The target is a PilZ protein from Methylococcaceae, annotated for type IV pilus assembly, and the sequence used here may be a single domain of it. The binder is a nanobody, with residues numbered sequentially along each chain rather than by an antibody scheme.

Target sequence: MLEYDEKRNYIRMEIDCDVTYRLAGSDELHHGRCSSISGAGVSFIADRLFDPGKAMEINVIPKNTVTPSMTAFIEVIRSAQQDDGSYEVAATIKSIKGD

Starting nanobody: EVQLVESGGGLVQPGGSLRLSCAASGRTFSSRPMAWYRQAPGKGRELVAGITRDGNTGYADSVKGRFTISRDNAKNTLYLQMNSLRPEDTAVYYCVATEDRGWRFLLNGDPDYGYWGQGTLVTVSS

The site on the target combines strand residues (Tyr10 through Glu14, Ile37, Ser38, Val60, Pro62, Met70 and Ile96) with loop residues (Asn9, Ile15, Gly39, Asn64, Val66 through Pro68, Gly98 and Asp99). The nanobody meets it with CDR2, CDR3 and a little of its framework.

Nothing here is measured: the structures are computed, and every effect on binding is a judgment drawn from how a predicted interface is rated. Each mutant is made from the best design so far, called the parent, and compared with it.

## D54T and W103F

How is binding affected by D54T in CDR2 together with W103F in CDR3? Very negatively, the prediction says. In the parent, Asp54 rests against the target's Asn64 and hydrogen-bonds to its Thr67. The binder's Trp103 lies among target residues Ile15, Ile37, Val60, Pro62, Thr67 and Met70, and hydrogen-bonds to the backbone of Pro68. Phenylalanine is smaller and has no ring NH to donate, which may matter, but the mutant cannot be placed reliably and either replacement could be responsible.

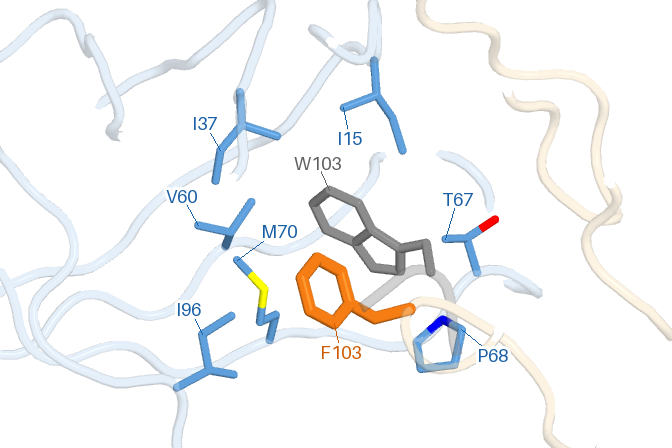
W103F laid onto the parent's pose, with the old side chain gray, the new one orange, and target residues including Ile15, Ile37, Pro68 and Met70 blue. Each close-up shows one of several predicted models, with close polar atoms joined by dashes; the description keeps to bonds found in a majority of the models.

## W103S

Does W103S on its own damage binding to the target? It does; predicted binding suffers badly, and no dependable pose emerges. Serine is small and polar, and cannot span the hydrophobic patch that the indole covers. Since nothing else changes, we can infer that Trp103 is a major anchor for the binder.

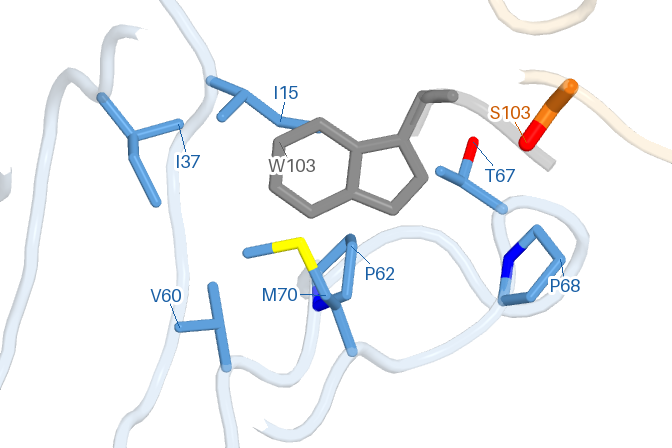
W103S laid onto the parent's pose, among target residues Ile15, Ile37, Val60, Pro62 and Met70.

## D54N

Is there any binding benefit from D54N? None; it is a predicted liability. Asparagine keeps roughly the shape of the aspartate beside the target's Asn64 and Thr67, while swapping a charged carboxylate for a neutral amide. The mutant's placement is uncertain, so contacts cannot tell us why so modest a change hurts.

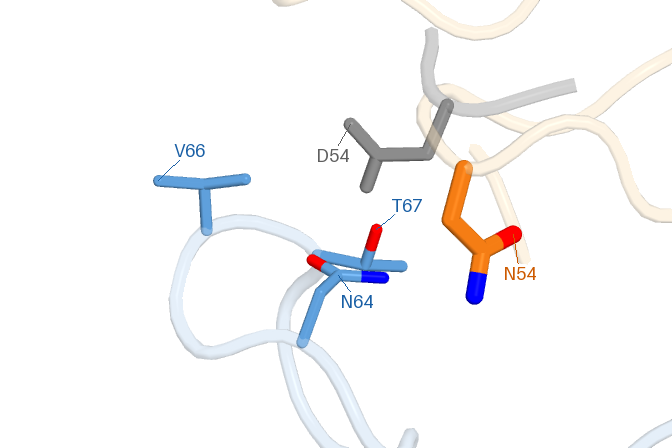
D54N beside the target's Asn64, Val66 and Thr67.

## R53S and R104K

How does binding respond to R53S in CDR2 with R104K in CDR3? Positively, by prediction. The binder's Arg53 only grazes the target's Val66, whereas Ser53 hydrogen-bonds to its Thr67. Arg104 has a hydrogen bond to the target's Lys97 backbone and a salt bridge with its Asp99, and Lys104 trades these for contact with the target's Ile96.

Exposed polar bonds compete with water, so giving them up for nonpolar contact may cost little. We cannot divide the credit between the replacements, and both go forward in the new parent.

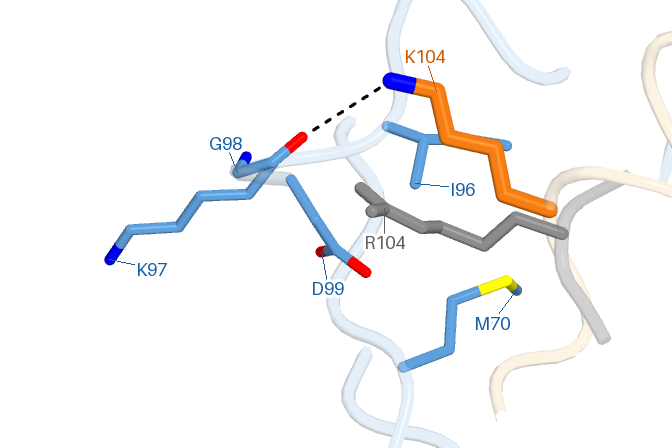
R104K near the target's Ile96, Lys97 and Asp99.

## R101F and K104Y

Do R101F and K104Y, both in CDR3, harm binding? They do, and the computed loss is large. The parent's Arg101 skims the target loop from Val66 to Pro68, while its Lys104 leans on the target's Ile96. Rigid aromatic rings may fit these edges less readily than flexible, charged chains, although without a trustworthy pose that remains a guess.

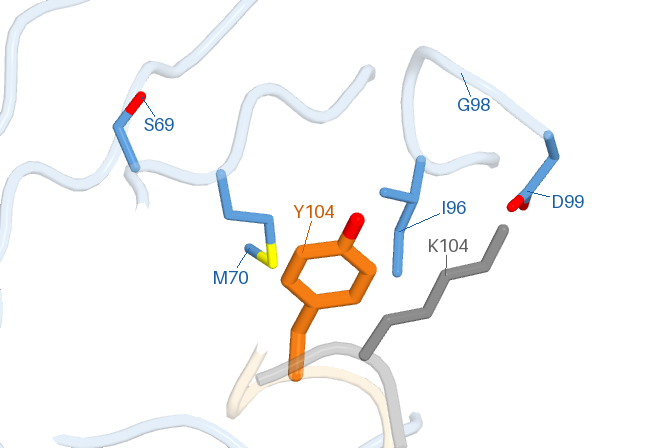
K104Y with the target's Ser69, Met70, Ile96 and Asp99.

## L107S and G109S

Does binding gain anything from L107S and G109S in CDR3? No, the pair is modelled as a drawback. The binder's Leu107 nestles against target residues Ile37, Ser38 and Met70, while Ser107 touches the target's Tyr10 instead. At position 109, a faint contact with the target's Arg8 disappears.

Elsewhere, the binder's Thr52 and Asn56 reach the target's Met13, and Trp103 regains a hydrogen bond to the target's Pro68 backbone that the parent lacks. However, Trp103 leaves the target's Val60, and the binder's Thr57 loses its backbone bond to the target's Glu14. Removing the leucine plausibly lets the interface shift.

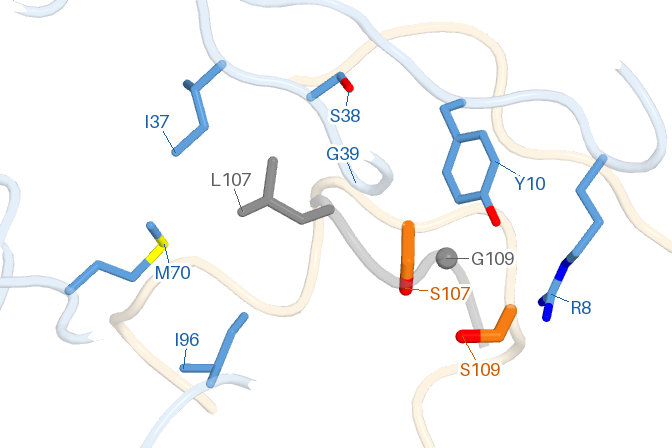
L107S and G109S with target residues Arg8, Tyr10, Ile37, Ser38 and Met70.

## T57Y and L106F

What happens to binding with T57Y in CDR2 and L106F in CDR3? It falls sharply in the prediction. Tyr57 keeps the backbone bond to the target's Glu14 and also lies against that residue. Phe106 retains leucine's contact with the target's Met13 and adds its Ile11, while the binder's Leu107 picks up the target's Gly39. These contacts do not explain the loss, and they warn us that touching more of the target need not mean fitting it better.

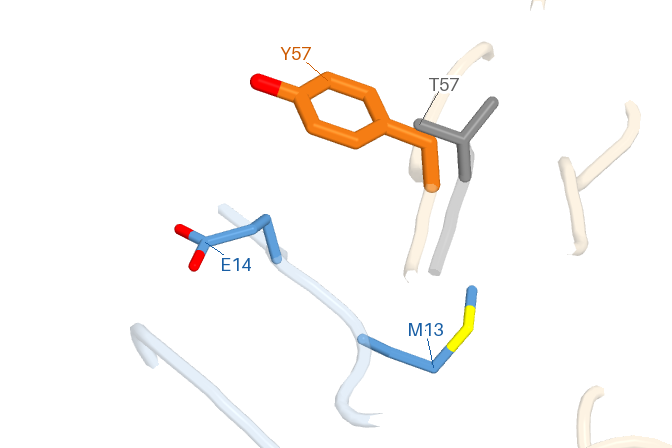
T57Y beside the target's Met13 and Glu14.

## L107F

Is binding damaged by L107F? It is; modelled binding weakens. Phenylalanine gives up leucine's fit against the target's Ile37, Ser38 and Met70, and merely brushes its Gly39 and Ile96. The binder's Trp103 also loses the target's Ile37, though it recovers the bond to the Pro68 backbone. New contacts from the binder's Thr52 and Arg101, to the target's Met13 and Val66 respectively, do not compensate. Both side chains are hydrophobic, so shape seems to be what matters here.

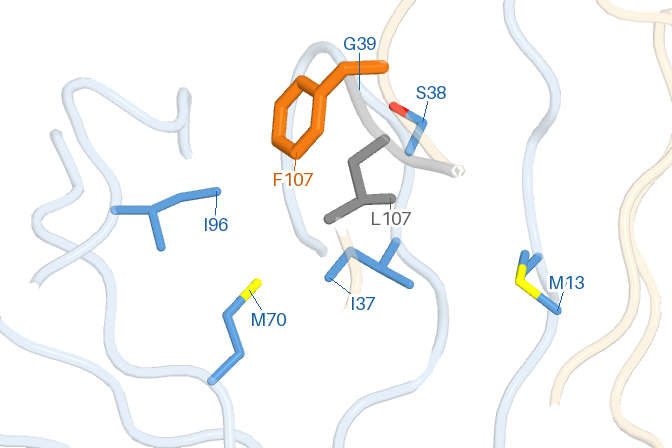
L107F among the target's Ile37, Ser38, Gly39, Met70 and Ile96.

## W103S and L107F

Any benefit from combining W103S with L107F? None; the predicted penalty is heavy, and the binder finds no convincing position. The parent's Trp103 covers target residues Ile15, Cys17, Ile37, Val60, Pro62 and Thr67, and its Leu107 shares the contact with Ile37. Each replacement loses alone, and a larger side chain at 107 evidently cannot make up for the missing indole.

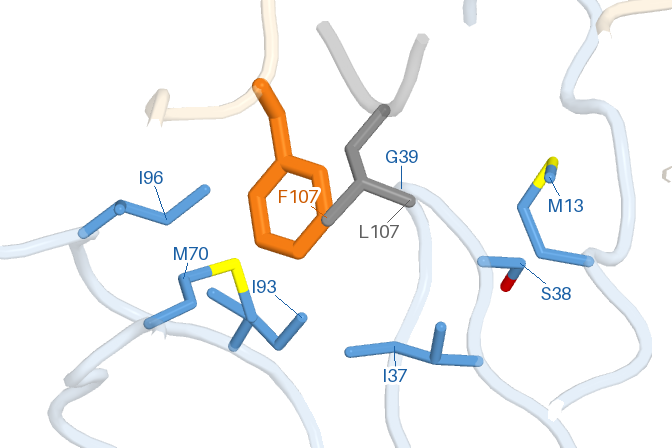
L107F from this mutant, laid onto the parent's pose near the target's Ile37, Ser38, Met70 and Ile96.

## G102E

How is binding affected by G102E in CDR3? Negatively, and by a wide computed margin. Gly102 sits just before the binder's Trp103 and lightly touches the target's Pro68. Glutamate adds bulk and charge and restricts the backbone, any of which might disturb how the loop presents the tryptophan. The mutant's pose is too uncertain to say which.

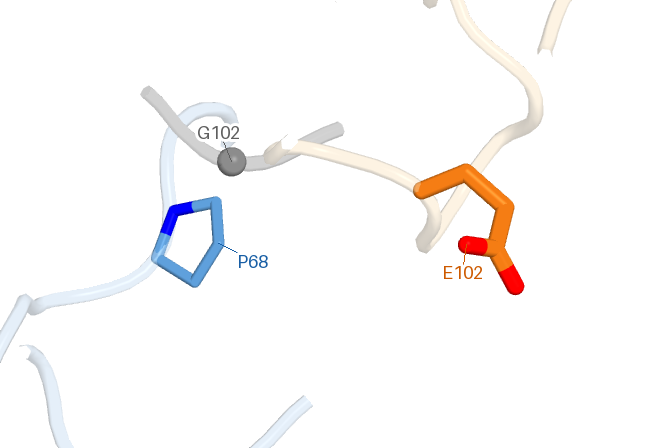
G102E laid onto the parent's pose beside the target's Pro68.

## T57W and D110Y

Does T57W in CDR2, paired with D110Y in CDR3, hurt binding? It does; binding is expected to suffer. Like tyrosine before it, Trp57 keeps the backbone bond and lies along the target's Glu14. Tyr110 loses aspartate's fleeting touch on the target's Arg8, and the binder's Trp103 slips off the target's Ile37. Neither aromatic residue at 57 comes with a gain, though neither is tested alone.

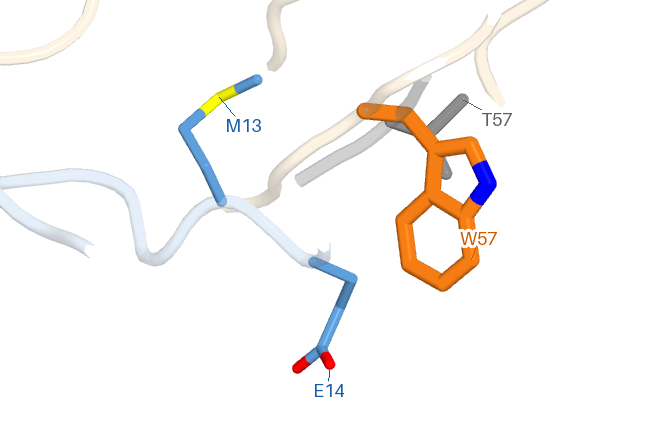
T57W next to the target's Met13 and Glu14.

## G102R and N108M

Is anything gained from G102R and N108M in CDR3? No; they are a serious predicted liability, leaving the complex poorly defined. The parent's Asn108 makes only glancing contact with the target's Arg8 and Ile96. Mutants with either charge at binder position 102 have now lost, which suggests a need for glycine's size or flexibility, though the methionine may contribute here.

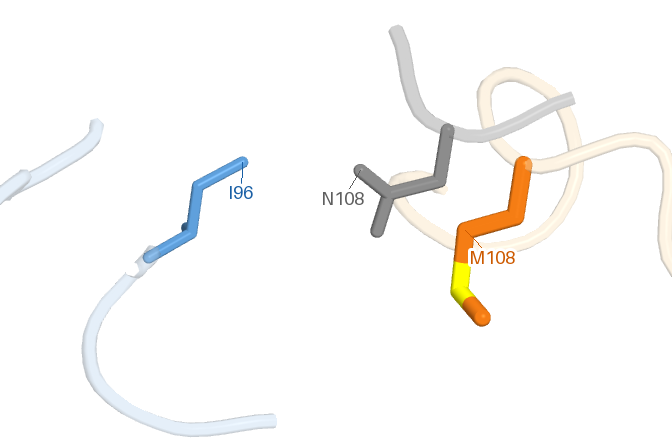
N108M laid onto the parent's pose near the target's Ile96.

## S53F and K104F

How does binding fare with S53F in CDR2 and K104F in CDR3? Far worse, as computed, and with no reliable pose. Phenylalanine at 53 removes the hydroxyl that can bond to the target's Thr67, and at 104 it puts a rigid ring where lysine meets the target's Ile96. This echoes the mutant carrying K104Y, but again a companion replacement clouds the cause.

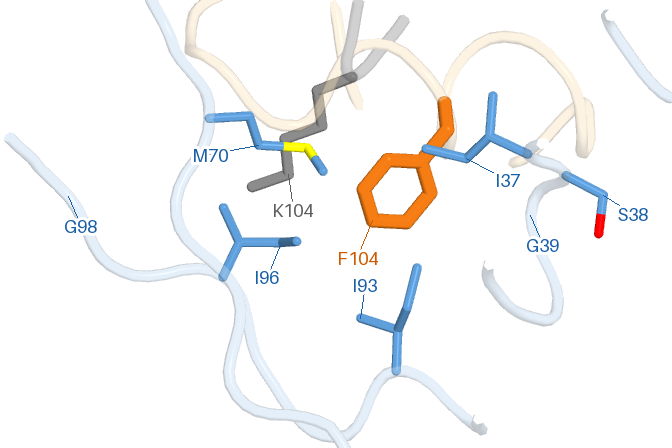
K104F with target residues Ile37, Met70, Ile93 and Ile96.

## G58W

Does G58W in CDR2 damage binding? Yes, predicted binding drops steeply. Gly58 lies close to the target's Ile11, Arg12 and Met13. Its neighbours in the binder, Thr57 and Tyr59, bond backbone to backbone with the target's Glu14 and Arg12, as paired strands do. The mutant cannot be positioned with confidence, but a likely reading is that an indole has no room where the chains run so close.

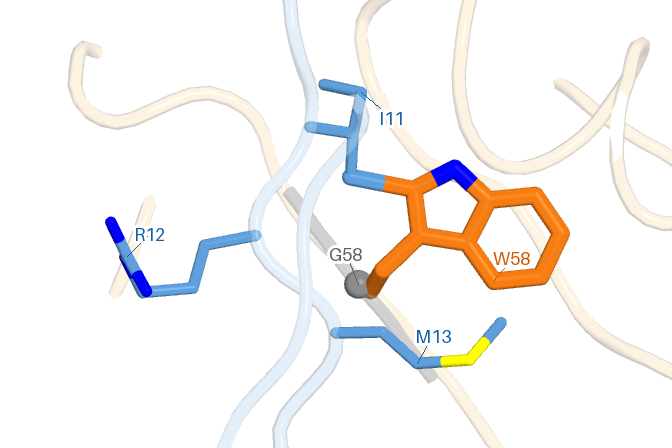
G58W against the target's Ile11, Arg12 and Met13.

## G50Q and P111W

Any binding benefit from G50Q in CDR2 with P111W in CDR3? None; the modelled cost is large, and the arrangement of the complex becomes doubtful. The binder's Gly50 just reaches the target's Ile11 and Met13, so glutamine may crowd that strand. Pro111 has no lasting contact with the target, but replacing it could reshape CDR3. Either effect might account for the result.

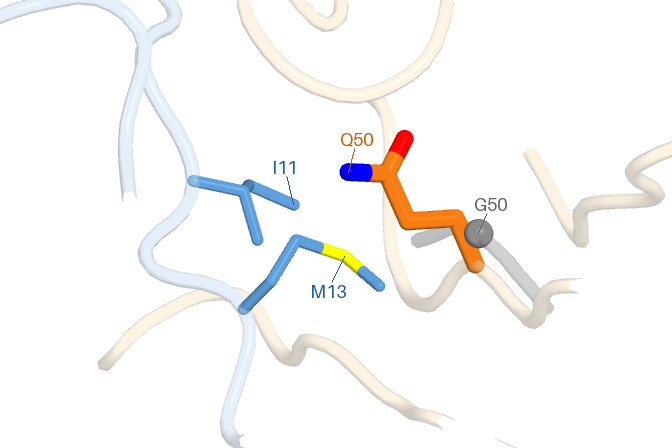
G50Q near the target's Ile11 and Met13.

## G58I

What does G58I do to binding? It lowers predicted binding greatly, with no credible pose. Isoleucine usually suits strands, and its chemistry matches the target's nearby Ile11 and Met13. That it loses as tryptophan does suggests that space is the constraint at binder position 58.

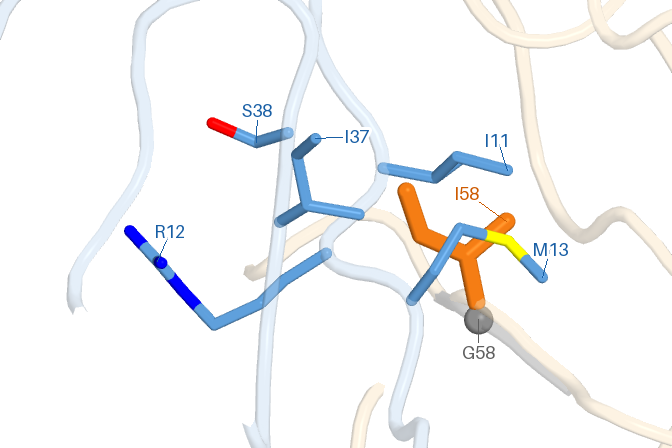
G58I laid onto the parent's pose, with the target's Ile11, Arg12, Met13, Ile37 and Ser38.

## G58Y and Y59I

Do the adjacent replacements G58Y and Y59I impair binding? They do, severely in the prediction, and the binder's position is left unresolved. Tyr59 bonds to the target's Arg12 through its backbone, which isoleucine could in principle also do. The earlier single replacements make bulk at 58 a sufficient explanation, so we learn little about Y59I itself.

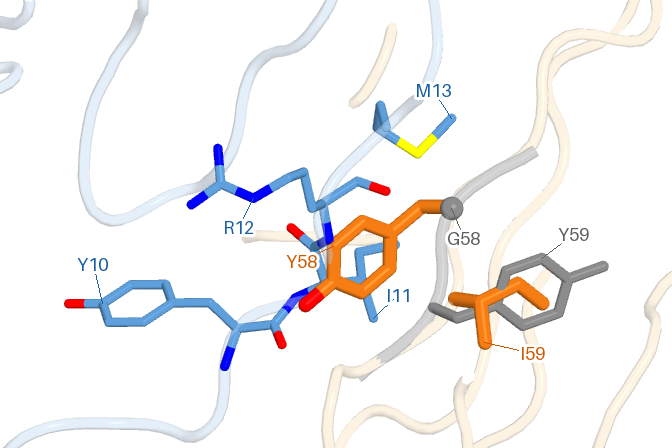
G58Y and Y59I laid onto the parent's pose along the target's Tyr10 through Met13.

## R101V and W103Y

Does binding profit from R101V and W103Y in CDR3? No, it is computed to be much poorer, and no clear pose results. Valine shortens the side chain that skirts the target's Val66 to Pro68. Tyrosine is aromatic and can donate a hydrogen bond, but it offers the hydrophobic patch less surface than tryptophan. That fits the other losses at 103, although R101V may share the blame.

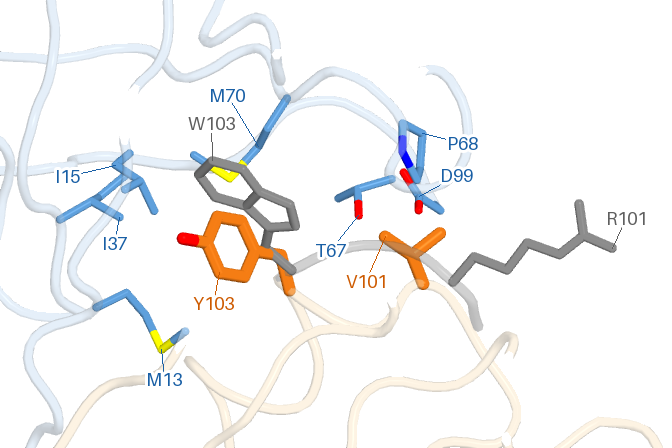
W103Y and R101V laid onto the parent's pose, with target residues including Ile15, Ile37, Thr67, Pro68 and Met70.

## D54G

How is binding affected by D54G in CDR2? Positively, according to the prediction, and this mutant becomes the parent. Beforehand, Asp54 touches and hydrogen-bonds to the target's Asn64. Gly54 instead uses its backbone to bond to the target's Thr67. The binder's Thr52 now also contacts and hydrogen-bonds to that threonine, and its Ser53 switches to the backbone of the target's Val66. Trp103 gives up contact with the target's Pro62.

Glycine probably lets the CDR2 turn settle more closely against the target loop. Asparagine, tried in an earlier parent, also removes the charge but offers no such freedom, which could explain their opposite outcomes.

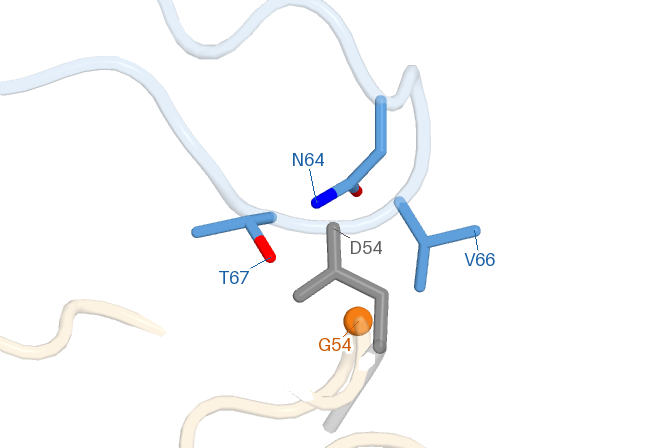
D54G beside the target's Asn64, Val66 and Thr67.

## What the target asks of a binder

The best design of the series carries R53S, D54G and R104K. Its predicted binding is far better than that of the starting nanobody, although confidence in the modelled interface is only moderate.

Final nanobody: EVQLVESGGGLVQPGGSLRLSCAASGRTFSSRPMAWYRQAPGKGRELVAGITSGGNTGYADSVKGRFTISRDNAKNTLYLQMNSLRPEDTAVYYCVATEDRGWKFLLNGDPDYGYWGQGTLVTVSS

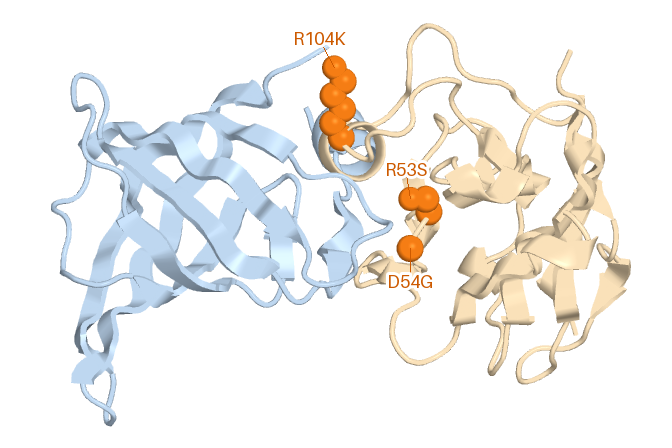
The whole final complex, with the target pale blue, the binder pale orange, and side chains that differ from the start as orange spheres.

The predictions favor a closely fitted hydrophobic anchor in CDR3. The binder's Trp103 covers target residues Met13, Ile15, Ile37, Val60, Thr67, Pro68 and Met70, and bonds to the Pro68 backbone. Leucine is preferred at 107, against the target's Ile37, Ser38, Met70 and Ile96. Leu106 on the target's Met13 and Lys104 on its Ile96 complete the patch, though the evidence for these comes only from paired replacements.

In CDR2, the predictions favor close backbone pairing and small side chains. Thr57 and Tyr59 pair with the target's Glu14 and Arg12, with glycine between them at 58. A compact turn of Thr52, Ser53, Gly54 and Asn56 supplies hydrogen bonds to the target loop at Val66 and Thr67. From the framework, Glu46 bonds to the target's Asn9, Leu47 rests on its Ile11, and Lys64 forms a salt bridge with its Glu14.

The clearest things to avoid are shrinking Trp103, putting phenylalanine at 107, and adding bulk at Gly58 or Gly102. Aromatic residues at 53, 57, 104 and 106, and glutamine at 50, appear only in losing pairs, so they deserve caution on weaker evidence. Overall, the predictions favor a binder that keeps its tryptophan and leucines seated and stays small wherever its backbone approaches the target.